Student: The target is the Activator of Hsp90 ATPase homologue 1/2-like C-terminal domain-containing protein from Actinomycetes.

Target sequence: MPLTSFDSLDPTVRIRWRVATTPQRLWAGLTEPRMLGLWLGTLTSGSIAPDASFVVDHGGGYACRSTVRSMRTPFSLGYSWRFPDEQDTDVTWGLEEDGDGTVLTMSHAGLGGLSRSYRDGWLTHLTFLEAAVIGHPLPRDMFWPLHGTFAALHPTGTDPA

Starting minibinder: MKKFKKDIKKYLDIVFRNLFKVFRENKKYYGEPDPKKKLKILFKALEELKKYLEKKEKKKKKR

The predicted pose of the binder on its target:
């Protein structure tokens, strides 16, 4: 299995990512509206706050609706994840100090057959997040070329076991 | 300018590390039948990203 966790029954994308920054700066990247626009999408409604609901537009009105399930600033964040025509799923973030950097772990559970498409999407989004947090955001038009590169480096799908 | 060039190199290193990690994990678990082709894809993507970042610097300097 690649480092991102994947199976055919109840696939979960799991990514572990070290960023050369503090937990506070990485947390700002995960939660602040201006930062979200640099790596995930435009926050069009609500905020990332305890028990709050929020909406992030990923482009052209294709919006993800979420409700915060847990939040322990600046170390732990969990929220639901719902795009149109997809099932409800859950995303969990954890931040942990590691010397002069921070280890980010993320888990996106409940994806079922969507986990292959989300794997490459998250690898791309997190590359943008890292670049934004260290002060050099990538241009948004690089998203799909980078996504396509991640996809091209491993099979487009996993054969059934 | 030295800081900006260090930032571009750092970005390319970040992207390379993540792309190479995916290449290595697929080779480890599935056996890559054409590793030269996959490496060419990886390095072409890095060169394209470098070009984008250099364009952003040129626009910044027009000020």
């Amino acid at each position: 299995m690649p480092l991102t966790s994947f199976d055919s029954l109840d696939p979960t994308v799991r990514i572990r990512w070290r960023v050369a920054t503090t937990p506070q700066r990485l947390w700002a990247g995960l939660t602040e509206p201006r930062m979200l626009g640099l790596w995930l999408g435009t926050l069009t409604s609500g905020s990332i706050a305890p028990d709050a609901s929020f909406v992030v537009d990923h482009g052209g009105g294709y919006a993800c609706r979420s409700t915060v399930r847990s939040m322990r600033t600046p170390f732990s964040l969990g929220y639901s994840w719902r795009f149109p025509d997809e099932q409800d799923t859950d995303v969990t973030w954890g931040l942990e100090e590691d010397g002069d950097g921070t280890v980010l772990t993320m888990s996106h559970a409940g994806l079922g057959g969507l986990s292959r498409s989300y794997r490459d999407g998250w690898l791309t989004h997190l590359t943008f997040l890292e670049a934004a947090v260290i002060g050099h955001p990538l241009p948004r038009d690089m998203f799909w070329p980078l996504h396509g590169t991640f996809a091209a480096l491993h099979p487009t799908g996993t054969d059934p076991a | 300018m030295k800081k900006f060039k260090k930032d571009i190199k750092k970005y390319l290193d970040i992207v390379f590390r993540n792309l190479f990690k995916v290449f290595r994990e697929n080779k480890k678990y599935y056996g890559e039948p054409d590793p030269k082709k996959k490496l060419k894809i990886l390095f072409k993507a890095l060169e394209e990203l470098k070009k984008y970042l250099e364009k952003k610097e040129k626009k910044k300097k027009k000020r």

Tutor: All structures and outcomes here are computed rather than measured, so real binding may differ.

Student: What does K56->H do in the binder's second helix?

Tutor: It is predicted to strengthen binding greatly. K56 only grazes the target's P139, whereas histidine rests against it, plausibly because a flat ring suits proline better than a flexible, charged chain does. The binder's V15, V22 and L53 also gain contacts. This mutant becomes the parent sequence.

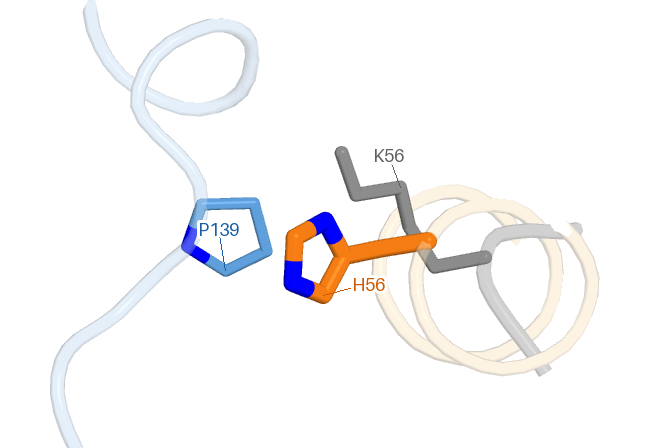
K56->H beside P139, with the old binder laid onto the new pose, the old side chain gray, the new one orange and target residues blue. Only one of the repeated predictions is pictured each time, with dashes for its possible hydrogen bonds; the text follows the consensus of the predictions, so the two can differ.

Student: What about Y11->R with N26->L, both in the first helix?

Tutor: That mutant ranks far worse, and the model cannot place it reliably. In the parent sequence, Y11 lies against the target's H136 and L138, while N26 hydrogen-bonds to H154 and the backbone of L153. Leucine's side chain cannot make those bonds, which may matter, but either change could be responsible.

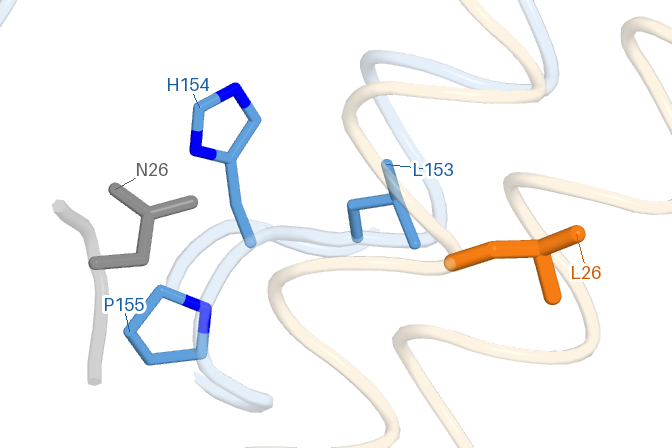
N26->L near target L153, H154 and P155, with the mutant laid onto the earlier pose.

Student: And if Y11->R is paired with N18->A?

Tutor: This pair comes out ahead in the prediction and is carried forward. R11 keeps tyrosine's partners and adds a hydrogen bond to the target's P137 backbone. A18 gives up asparagine's bonds to T127 and E130 but nestles against W17, T127 and F150. Neither change can take sole credit, though arginine's acceptability here casts suspicion on N26->L in the previous mutant.

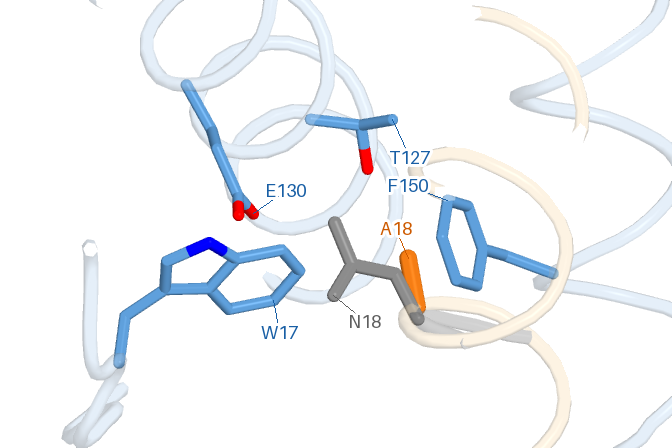
N18->A among target W17, T127, E130 and F150.

Student: Suppose the first helix takes R11->V and L19->V.

Tutor: Predicted binding is much weaker. V11 still touches the target's H136 and L138 but loses the bond to P137. V19 retains T149, F150 and L153 without reaching L146. Both side chains are shorter, and either loss could explain the drop.

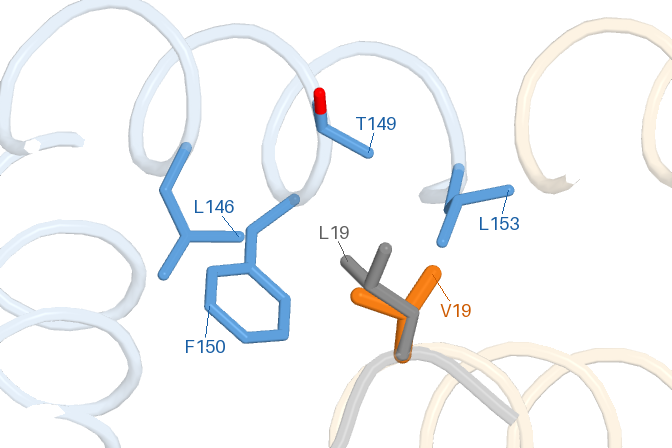
L19->V with target L146, T149, F150 and L153.

Student: How do K10->R and E25->D fare in that helix?

Tutor: They rank about level with the parent sequence, which stays. R10 adds a hydrogen bond to the target's H136, and D25, unlike the loosely placed glutamate, touches P2 and bonds to the L3 backbone. However, the binder's D7 loses its own bond to H136, so gains and losses may cancel.

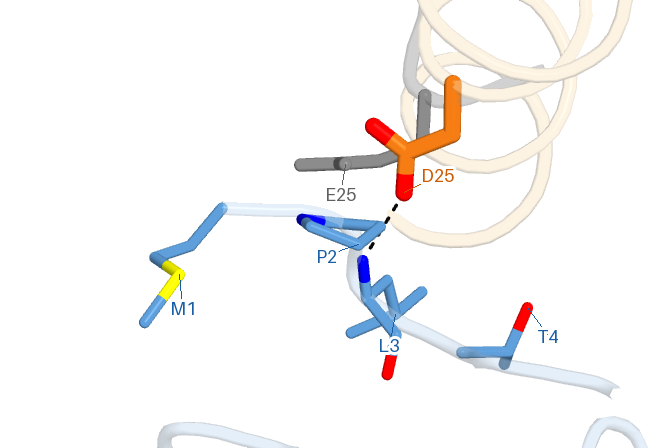
E25->D beside target M1, P2, L3 and T4.

Student: What happens with K10->M plus Y30->V, in the loop between the helices?

Tutor: The mutant is inferior by the score. Methionine touches the target's H136 just as lysine does. Valine, lacking tyrosine's reach and hydroxyl, loses the hydrogen bond to the T4 backbone, and the binder's N26 lets go of H154. That makes the loop change the likelier cause, though it is not isolated.

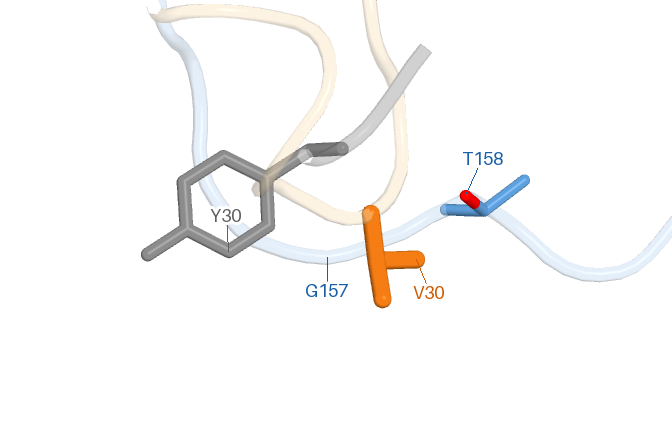
Y30->V near target G157 and T158, with the old binder laid onto the new pose.

Student: And K21->S alone, in the first helix?

Tutor: The ranking is essentially unchanged, so lysine stays. K21 only skims the target's L3 and R16, while serine sits against P2 and L3. A long, charged side chain seems unnecessary here.

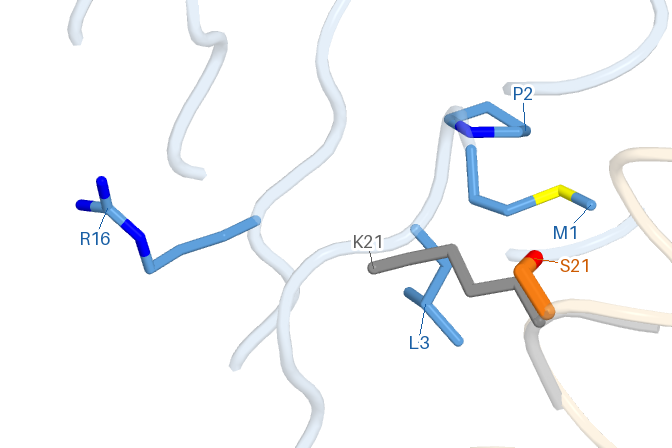
K21->S with target M1, P2, L3 and R16.

Student: What does the neighboring change V22->L do?

Tutor: It is predicted to weaken binding sharply. Valine fits among the target's L3, L123, F150 and L153. Leucine keeps L123 and F150 but trades L3 and L153 for H154. Both are hydrophobic, so shape probably matters: valine branches close to the backbone, while leucine carries its bulk farther out.

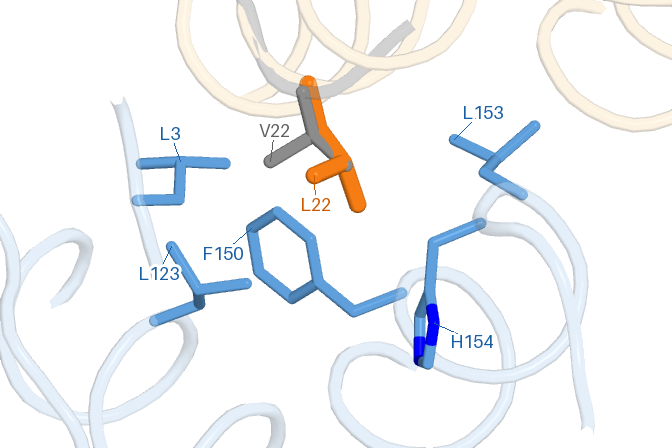
V22->L among target L3, L123, F150, L153 and H154.

Student: How about R17->K with Y29->H, also in the first helix?

Tutor: The prediction hardly moves, and neither is kept. Lysine preserves arginine's salt bridge to the target's E130, suggesting that either positive side chain serves. H29 loses tyrosine's contact with P2 at no evident cost.

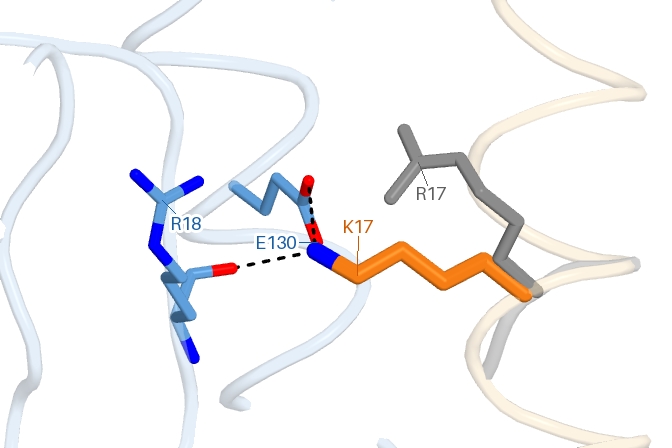
R17->K near the target's R18 and E130.

Student: In the second helix, what about I41->V and Y52->F?

Tutor: They roughly tie with the parent sequence and are left out. V41 draws back from the target's A152. F52 lies against P139, D141 and M142 as tyrosine does, but cannot hydrogen-bond to D141. The ring appears to matter more than its hydroxyl.

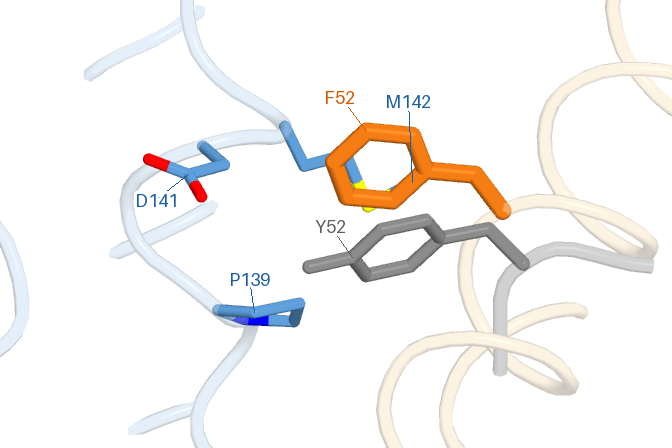
Y52->F against target P139, D141 and M142.

Student: Back in the first helix, how do K10->E and L19->F do?

Tutor: That mutant comes out behind in the prediction. E10 still touches the target's H136, but F19 keeps only L153, losing L146, T149 and F150. The ring may be too bulky for the space leucine fills, although the charge reversal at position 10 could contribute.

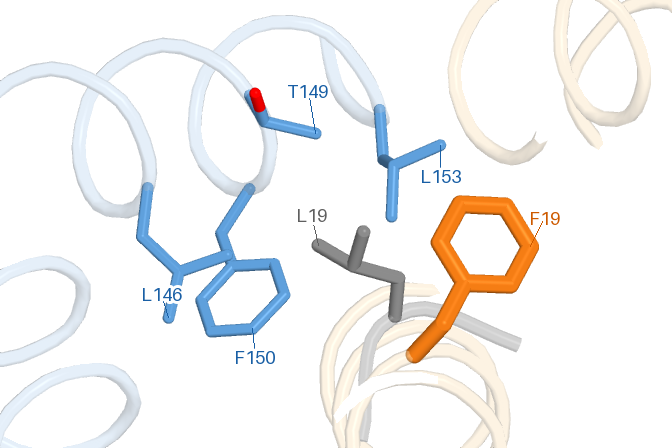
L19->F with target L146, T149, F150 and L153.

Student: What if that helix takes D7->S and V22->I?

Tutor: There is no appreciable difference in rank, so the parent sequence stands. Serine maintains aspartate's hydrogen bond to the target's H136. Isoleucine loses L153 but holds L3, L123 and F150. It branches near the backbone like valine, which may explain why it is tolerated where leucine is not.

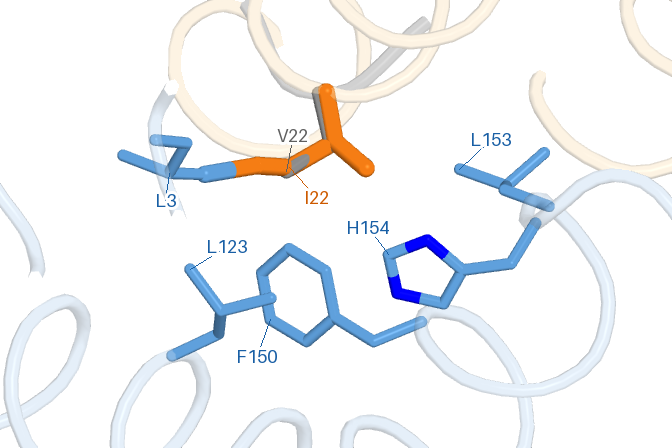
V22->I among target L3, L123, F150, L153 and H154.

Student: And A18->T together with the loop change G31->L?

Tutor: The pair ranks much worse. T18 keeps alanine's partners and even hydrogen-bonds to the target's T127, while position 31 remains at the fringe, near P155. The binder's N26 loses its bond to H154, but the contacts offer no clear explanation. Threonine may crowd its site, or the loop may need glycine's flexibility.

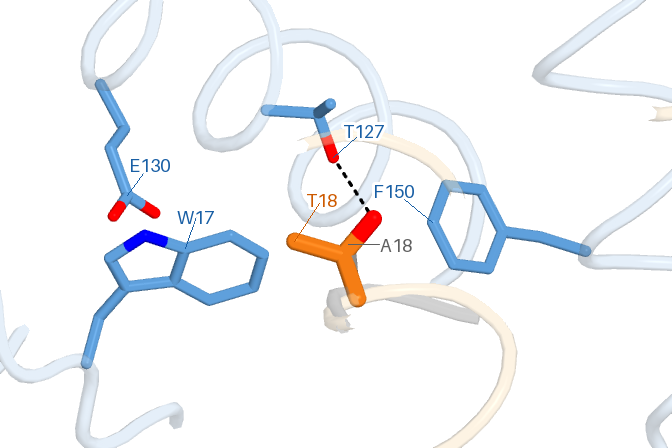
A18->T with target W17, T127, E130 and F150.

Student: What does V22->D do by itself?

Tutor: The mutant is predicted to bind far more weakly. Aspartate keeps the target's F150 and bonds to H154, but abandons L3, L123 and L153, and the binder's N26 loses its H154 bond. Putting a charge among hydrophobic side chains probably costs more than the new bond repays.

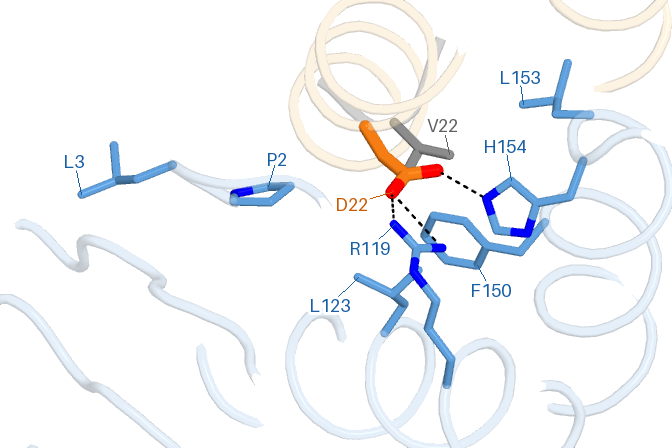
V22->D with target P2, L3, R119, L123, F150, L153 and H154.

Student: How does K10->L fare with E32->M in the loop?

Tutor: It scores about the same, and neither change is adopted. Leucine takes over lysine's contact with the target's H136, and methionine, like glutamate, only brushes L153. Making these positions hydrophobic brings no evident gain.

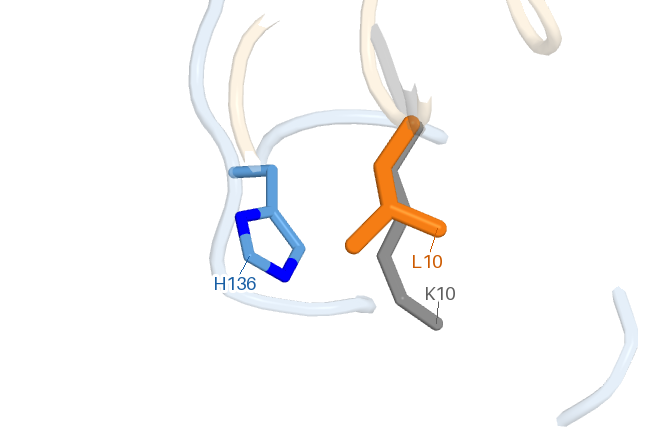
K10->L beside target H136.

Student: What about K10->I with L49->F in the second helix?

Tutor: This mutant is superior by the score and becomes the parent sequence. I10 touches the target's H136 as before. L49 contacts only M142, whereas phenylalanine also reaches P145 and L146. Fuller coverage of that hydrophobic patch is the likelier explanation, though the changes are not separated.

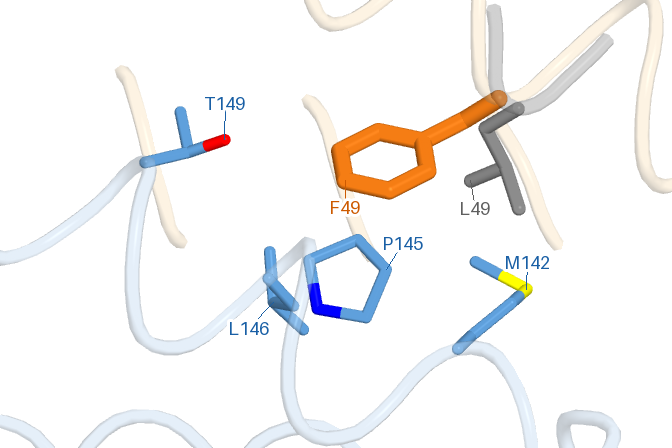
L49->F against target M142, P145, L146 and T149.

Student: And R17->Y with V22->L?

Tutor: Together they are predicted to weaken binding. Tyrosine forfeits the salt bridge to the target's E130 and finds no stable partner. L22 again trades L3 and L153 for H154. Since V22->L is unfavorable alone, the salt bridge's worth remains uncertain.

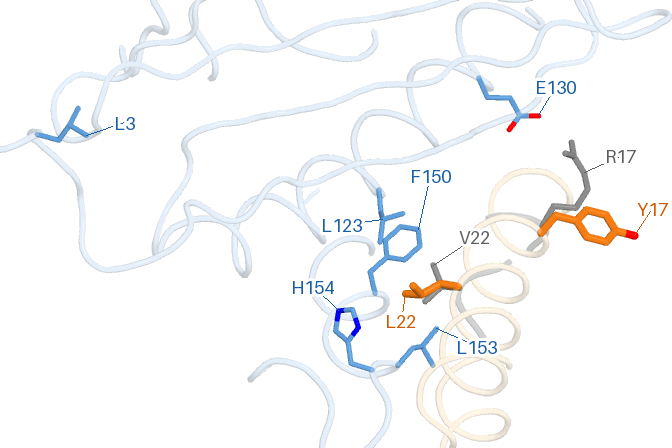
V22->L and R17->Y with target L3, L123, E130, F150, L153 and H154.

Student: Which design is best overall?

Tutor: The one carrying K10->I, Y11->R, N18->A, L49->F and K56->H. It ranks far above the start, with a confidently predicted interface.

Final sequence: MKKFKKDIKIRLDIVFRALFKVFRENKKYYGEPDPKKKLKILFKALEEFKKYLEKHEKKKKKR

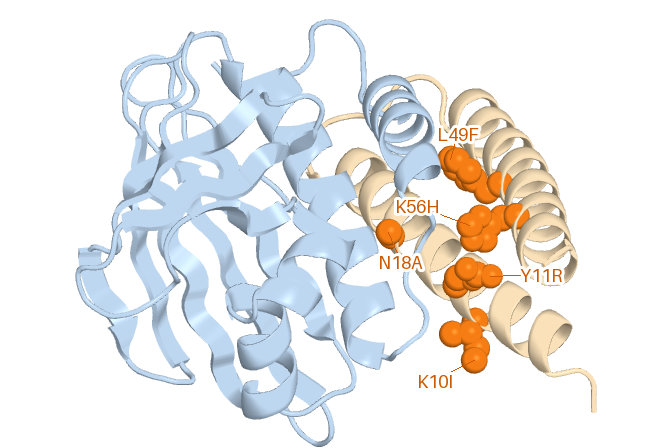
The final complex, with the target pale blue, the binder pale orange and side chains that differ from the start as orange spheres.

Student: So what does this target want from a binder?

Tutor: The predictions favor a closely fitted hydrophobic center on the first helix. That means valine or isoleucine at binder position 22, against the target's L3, L123 and F150, and probably leucine at 19 and a small alanine at 18. Around it, they favor polar anchors: R11 and N26 bonding to the target's P137 and H154, Y30 reaching T4, and perhaps a positive charge at 17 facing E130. On the second helix they favor rings, with F49 over M142, P145 and L146, tyrosine or phenylalanine at 52, and H56 by P139. Positions 10 and 21 appear more permissive.

The clearest things to avoid are leucine or aspartate at 22. Resizing L19 and replacing N26, Y30 or G31 also look risky, although that evidence comes from paired changes. An extra hydrogen bond does not by itself promise better predicted binding, especially when it costs hydrophobic fit.